Designing a minibinder for a GNAT family acetyltransferase

A tryptophan on a loop is the landmark of this site, which also spans neighbouring strands and a helix of a GNAT family acetyltransferase from Alphaproteobacteria. All structures and binding outcomes here are computed predictions, with nothing measured in an assay.

Target sequence: MVGTLQITFLAGLSRKGAWRGQIEAVRVAGHRRSGGIGRQMMEWAIAQCRARGCSLVQLTTDRSRADAHRFYESLGFIGSHLGYKKSL

Starting binder, 89 residues: MSYEEEKKEFSRRLLAFIRDTPAYLVSFEPVPEEEIEAQKQRALNRMIEVIREAAKEFGLSEEDFEEFKKIFEKEKKKYPVFGVVYLEN

Each mutant is built on and compared with the baseline, the best design so far. Residues belong to the binder unless marked as the target's.

Problem. R46 lies against target Q22 and forms a salt bridge with target E24, while N89 touches target I37. Is predicted binding lost with R46N+N89Q?

Solution. Yes, it declines. Q89 keeps its contact, but N46 makes only a hydrogen bond to target E24. The missing charge pair is a plausible cause, though neither replacement is tested alone.

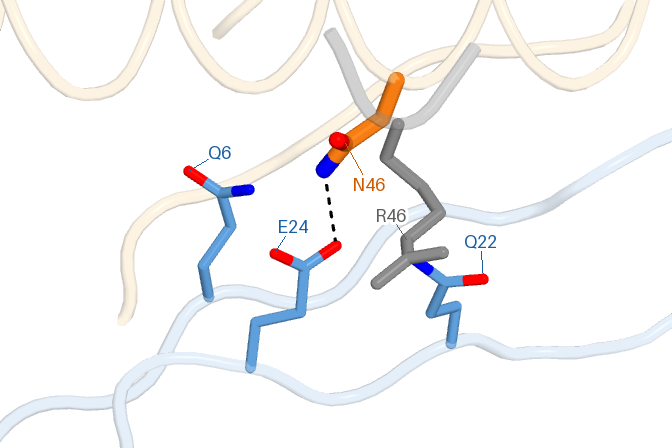
R46N near target Q6, Q22 and E24, with the old side chain gray, the new one orange and target residues blue. Dashes in these pictures mark polar contacts in a single prediction; a bond that most other predictions lack is treated as absent in the text.

Problem. Q39 grazes target Q6, A25 and R27, and Y86 has no lasting contact. Could Q39R+Y86F weaken the modelled interaction?

Solution. Yes, it likely does. R39 gains hydrogen bonds to target T4 and Q6 but approaches target R27, so repulsion between positive charges may outweigh them. F86 stays out of contact.

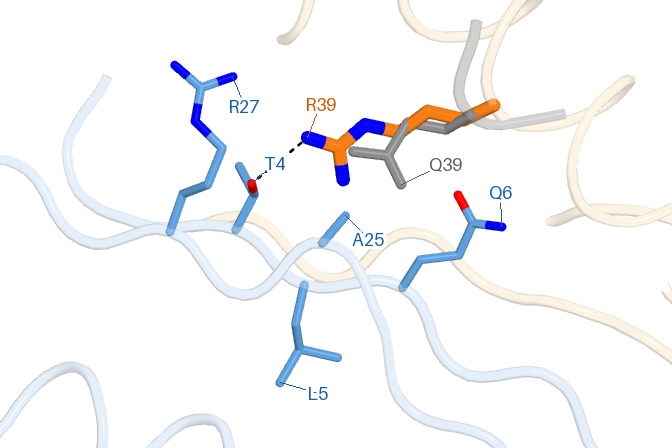
Q39R near target T4, Q6 and R27.

Problem. R13 rests on target L13 and R15 and hydrogen-bonds to the target S14 backbone. L87 touches target M41 and W44. Is a colleague right that R13L+L87I should bind more poorly?

Solution. Yes, predicted binding falls sharply. The binder's L13 retains only target L13, and I87 only target W44. Leucine cannot supply arginine's side-chain hydrogen bond, and isoleucine's shape may fit less well, so either could contribute.

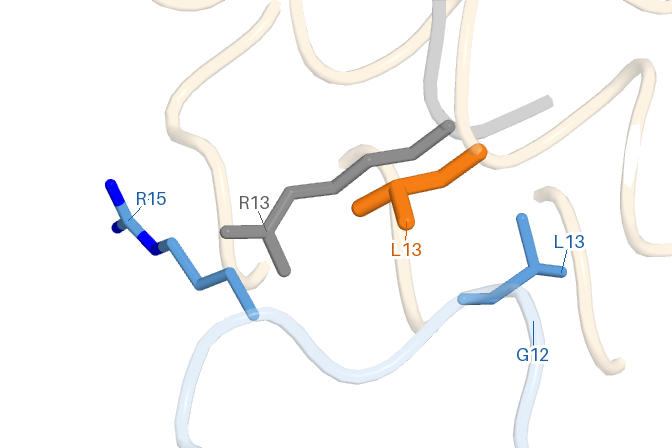
R13L near target G12, L13 and R15.

Problem. E57 lies against target S14 and R15, hydrogen-bonding to the latter's backbone, and Q39 skims the surface around target R27. Does Q39R+E57K compromise predicted binding?

Solution. Yes, it does. R39 again sits near target R27, and K57 hardly reaches target R15. Both put positive charge by a target arginine, which probably disfavors them.

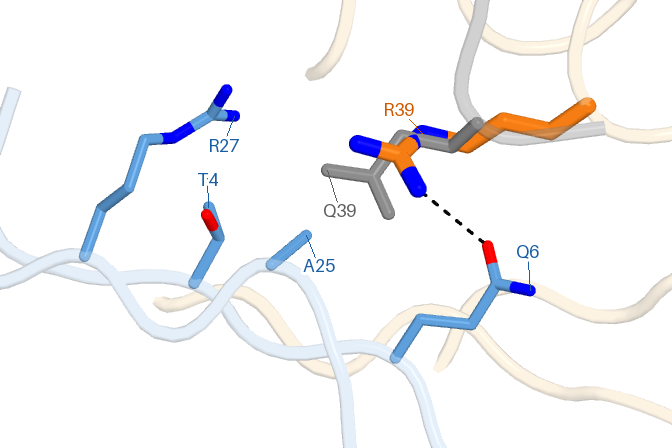
Q39R near target Q6, A25 and R27.

Problem. F17, in the first helix, nestles against target L10, A11 and L13. Would F17Y be expected to raise or lower binding?

Solution. Lower it, most likely. Y17 keeps target A11 and L13 but loses target L10, suggesting that this nonpolar patch accommodates an added hydroxyl poorly.

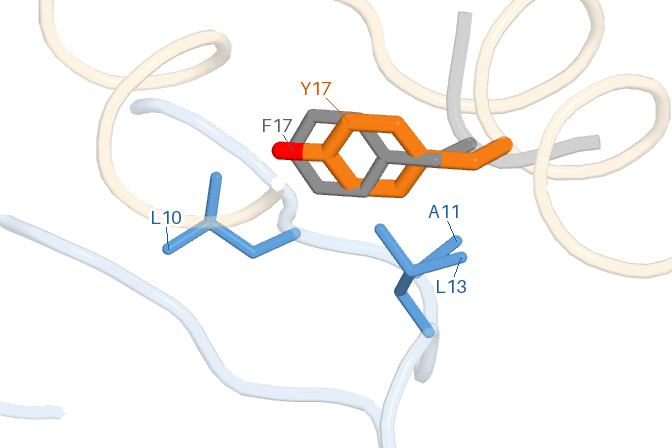
F17Y near target L10, A11 and L13.

Problem. V50 touches target L10 and V85 touches target W44. S27 brushes target G3 and T4, and E53 brushes target R20. Is predicted binding lost with S27E+V50L+E53D+V85F?

Solution. Yes, it drops steeply, and the model finds no reliable placement for the binder. Larger side chains at 50 and 85 might crowd the interface, but no replacement can be singled out.

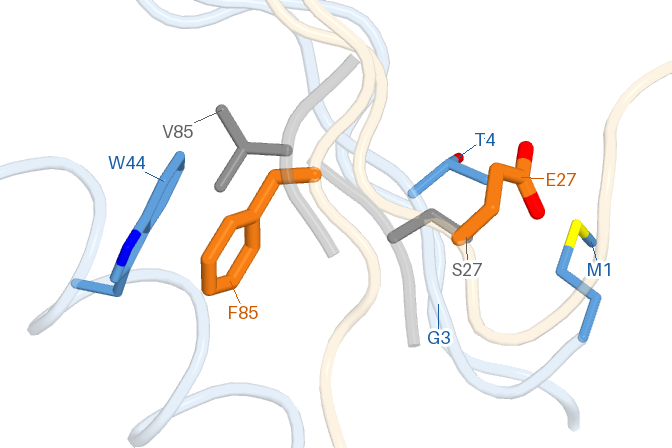
V85F and S27E near target G3, T4 and W44.

Problem. The ring of F17 spans target L10, A11 and L13. Could F17I weaken the modelled interaction?

Solution. Yes, it likely weakens it. Like tyrosine, I17 loses target L10, and D20 shifts from target W19 to target R52. Being nonpolar seems insufficient here, so phenylalanine's shape probably matters too.

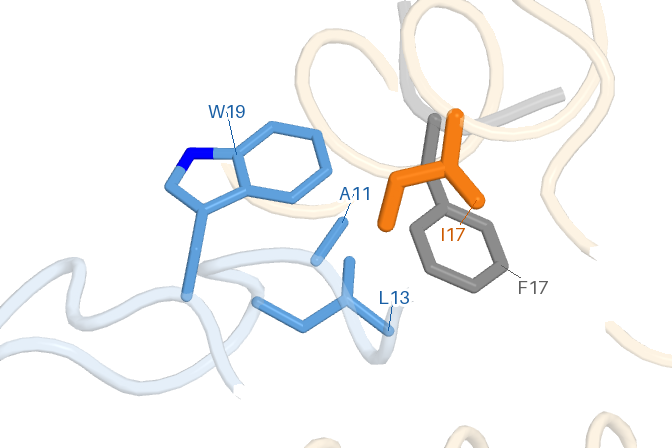
F17I near target A11, L13 and W19.

Problem. P22, in the first strand, rests on target F9 and pairs with its backbone. Is a colleague right to expect poorer binding from P22T?

Solution. No, it is predicted to bind more strongly, and it becomes the baseline. T22 keeps the backbone pairing and adds a hydrogen bond to target R52. That bond and threonine's preference for strands may both help.

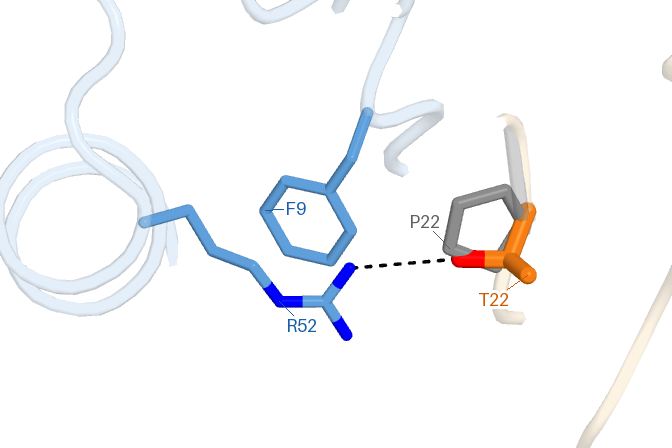
P22T near target F9 and R52.

Problem. D20 leans on target W19, while S27 only skims target G3 and T4. Does D20E+S27A compromise predicted binding?

Solution. No, it is an improvement, and both replacements are carried forward. E20 and A27 touch the same partners as before, so the contacts do not explain the gain. Glutamate's better fit in a helix is one possibility.

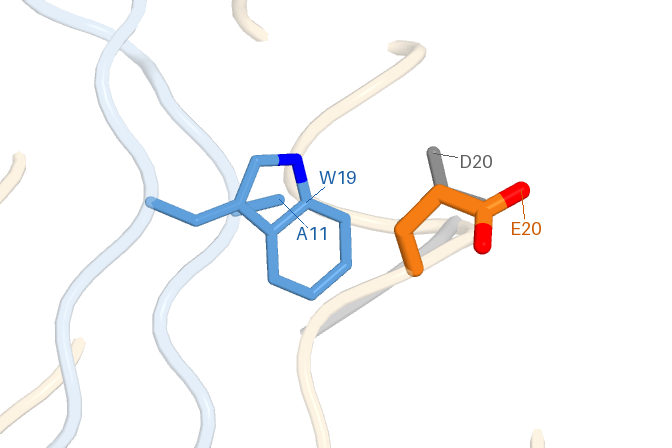
D20E near target A11 and W19.

Problem. A23 sits against target T8. Would A23S be expected to raise or lower binding?

Solution. Neither; it stays about level, and the baseline is unchanged. S23 adds hydrogen bonds to target T8 and the target I7 backbone, but these may merely replace bonds to water.

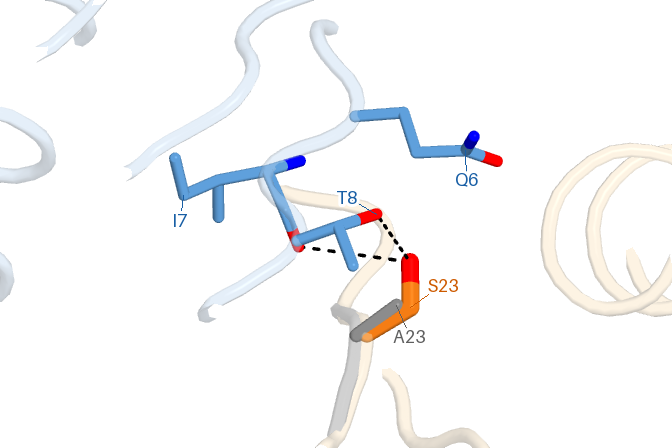
A23S near target Q6, I7 and T8.

Problem. F17 covers target L10, A11 and L13, and E29 touches target V2. Is predicted binding lost with F17K+E29D?

Solution. Yes, heavily, and no dependable bound structure emerges. A charge on the nonpolar patch is the likelier culprit, since milder replacements of F17 already hurt, but D29 may contribute.

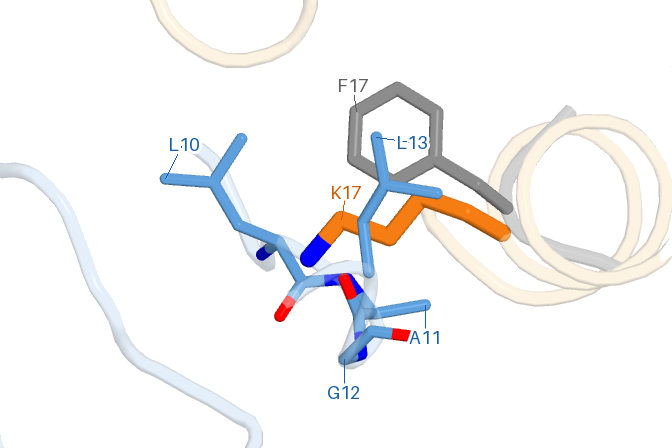
F17K near target L10, A11 and L13.

Problem. Y24 pairs with the target I7 backbone and lies on target F9. E29 touches target V2, R42 touches target Q6, and A43 grazes target Q6 and T8. Could Y24R+E29Q+R42N+A43S weaken the modelled interaction?

Solution. Unlikely; it should stay similar, and the baseline stands. R24 keeps the pairing but loses target F9, and N42 and S43 make only glancing contact. Q29 hydrogen-bonds to the backbone of target V2 and G3, so gains may offset losses.

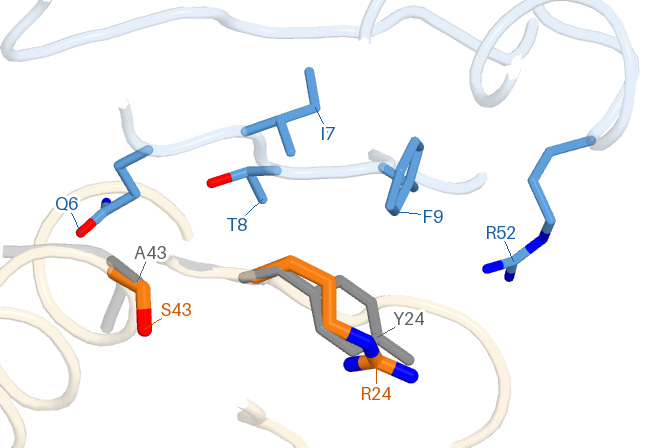
Y24R and A43S near target Q6, I7, T8 and F9.

Problem. A23 touches target T8 and V50 touches target L10, while K8 and K76 have no persistent contact. Is a colleague right that K8E+A23S+V50T+K76V should bind more poorly?

Solution. No, predicted binding strengthens, and this mutant becomes the baseline. S23 again hydrogen-bonds to target I7 and T8, T50 keeps target L10, and E8 and V76 remain out of contact. A23S alone was neutral, so the gain presumably involves the other replacements, though the contacts do not show how.

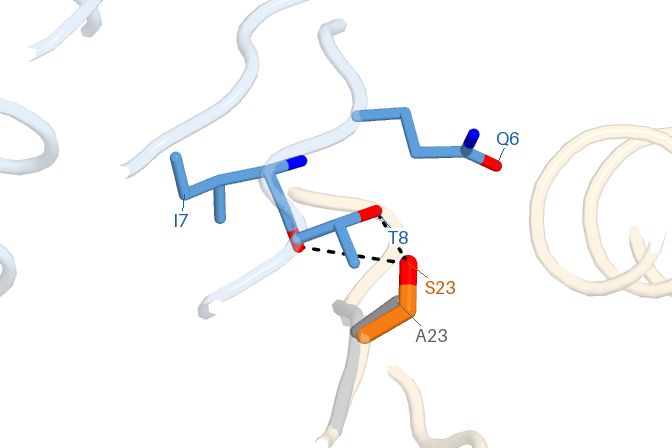
A23S near target Q6, I7 and T8.

Problem. E20, at the end of the first helix, rests on target W19. Does E20V compromise predicted binding?

Solution. Yes, severely, leaving the binder's placement uncertain. Valine branches at its beta carbon, next to the backbone, which may unsettle the helix or fit poorly against the tryptophan.

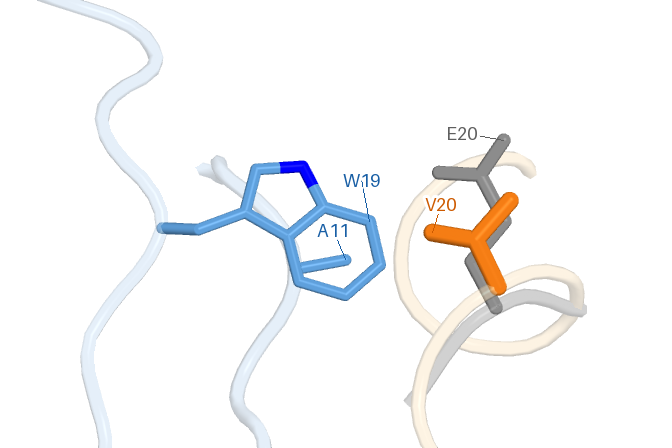
E20V near target A11 and W19.

Problem. F28, on a loop, sits among target V2, G3, I37, Q40 and M41. Would F28M be expected to raise or lower binding?

Solution. Lower it greatly, with no trustworthy complex predicted. Flexible methionine probably cannot fill this largely nonpolar site as a broad, rigid ring does.

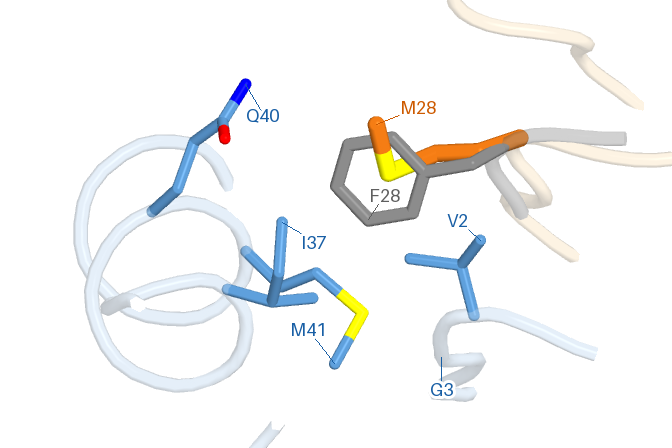
F28M near target V2, G3, I37, Q40 and M41.

Problem. E20 lies along target W19. Is predicted binding lost with E20R?

Solution. No, it is preserved, and the baseline keeps E20. R20 in the binder still touches target W19 despite the reversed charge, suggesting that a chain unbranched near the backbone matters more than its sign.

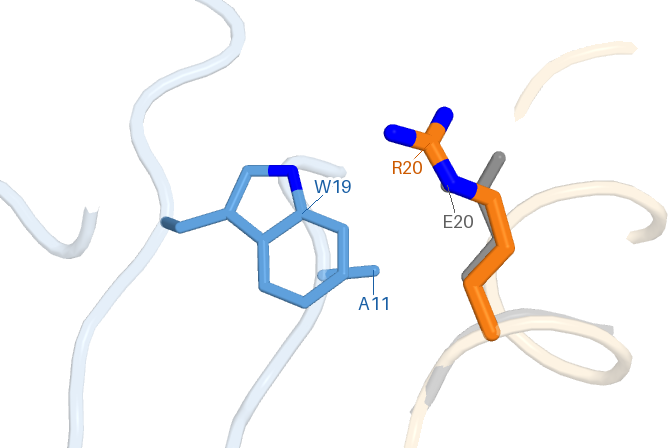
E20R near target A11 and W19.

Problem. F10 touches target L13. In this baseline, E29 touches target M1 and hydrogen-bonds to the backbone of target M1 and V2. Could F10E+E29L weaken the modelled interaction?

Solution. Yes, drastically, and the model cannot settle on a complex. E10 would bring charge to a nonpolar contact, and L29 has no side-chain hydrogen bonding, so either may be responsible.

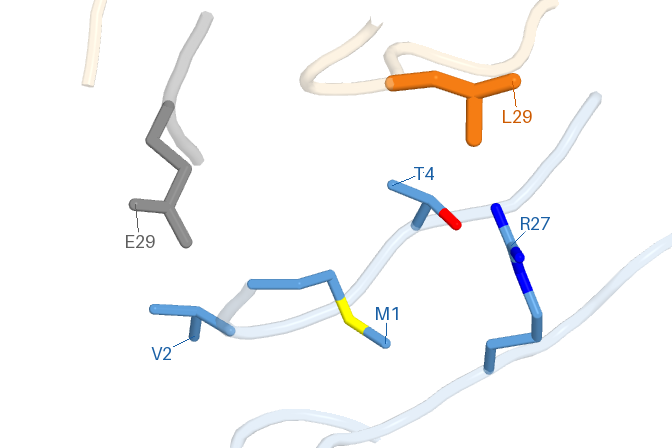
E29L near target M1, V2, T4 and R27.

Problem. E20 contacts target W19, and Q39 brushes target Q6 and A25. Is a colleague right to expect poorer binding from E20I+Q39K?

Solution. Yes, predicted binding is much weaker. I20 still touches target W19 and K39 gains a backbone hydrogen bond with target Q6, but R13, R42 and R46 lose contacts. Beta branching at 20 and positive charge at 39 both appear in earlier setbacks, and their shares cannot be separated.

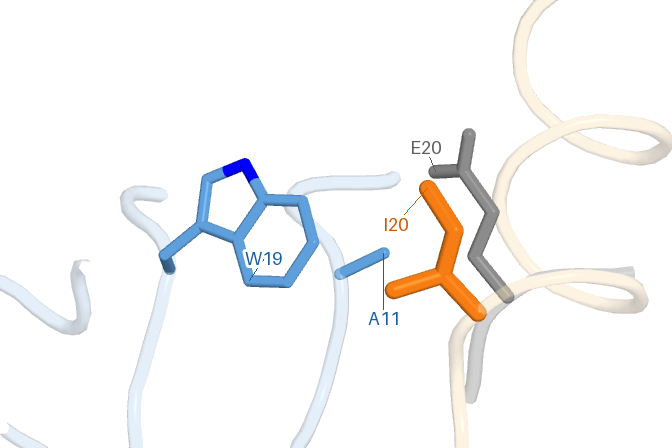
E20I near target A11 and W19.

Problem. N89, the binder's last residue, touches target I37. Does N89L compromise predicted binding?

Solution. No, it roughly matches the baseline and is not kept. L89 only grazes target V2, R32 and I37, suggesting that this chain end contributes little.

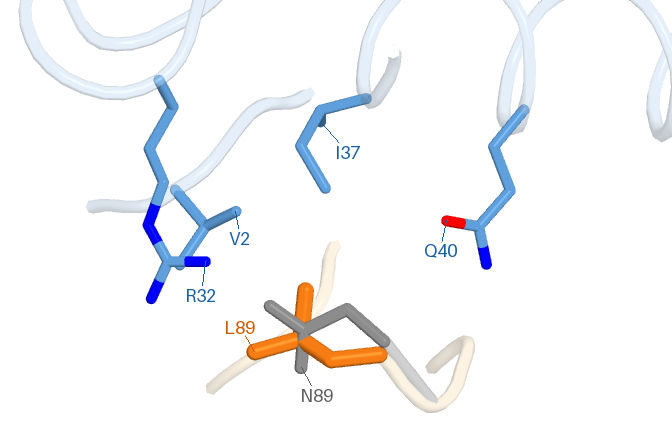
N89L near target V2, R32 and I37.

The best design overall carries K8E+D20E+P22T+A23S+S27A+V50T+K76V. It has a confidently modelled interface and is predicted to bind far better than the start.

Final sequence: MSYEEEKEEFSRRLLAFIRETTSYLVAFEPVPEEEIEAQKQRALNRMIETIREAAKEFGLSEEDFEEFKKIFEKEVKKYPVFGVVYLEN

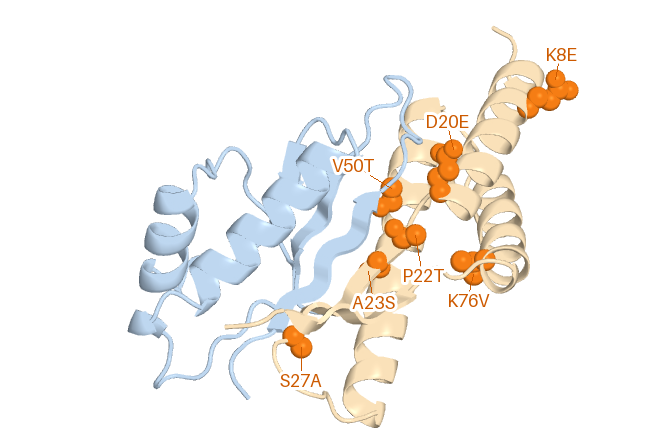
The final complex, with the target pale blue, the binder pale orange and side chains that differ from the start as orange spheres.

For this target, the predictions favor a binder strand whose positions 22, 24 and 26 pair with the backbone of target F9, I7 and L5, with threonine at 22 also reaching target R52. They favor phenylalanine on either side: F17 on target L10, A11 and L13, and F28 against target V2, I37 and M41. Beside target W19, position 20 does well with a long chain such as glutamate or arginine.

Less certainly, because they change only in combination, the predictions favor keeping F10, V85 and L87 on nonpolar partners, R13 and E57 along the loop bearing target R15, and R46 opposite target E24. They argue against replacing F17 or F28, beta branching at 20 and, tentatively, positive charge at 39 or 57 near the target's arginines.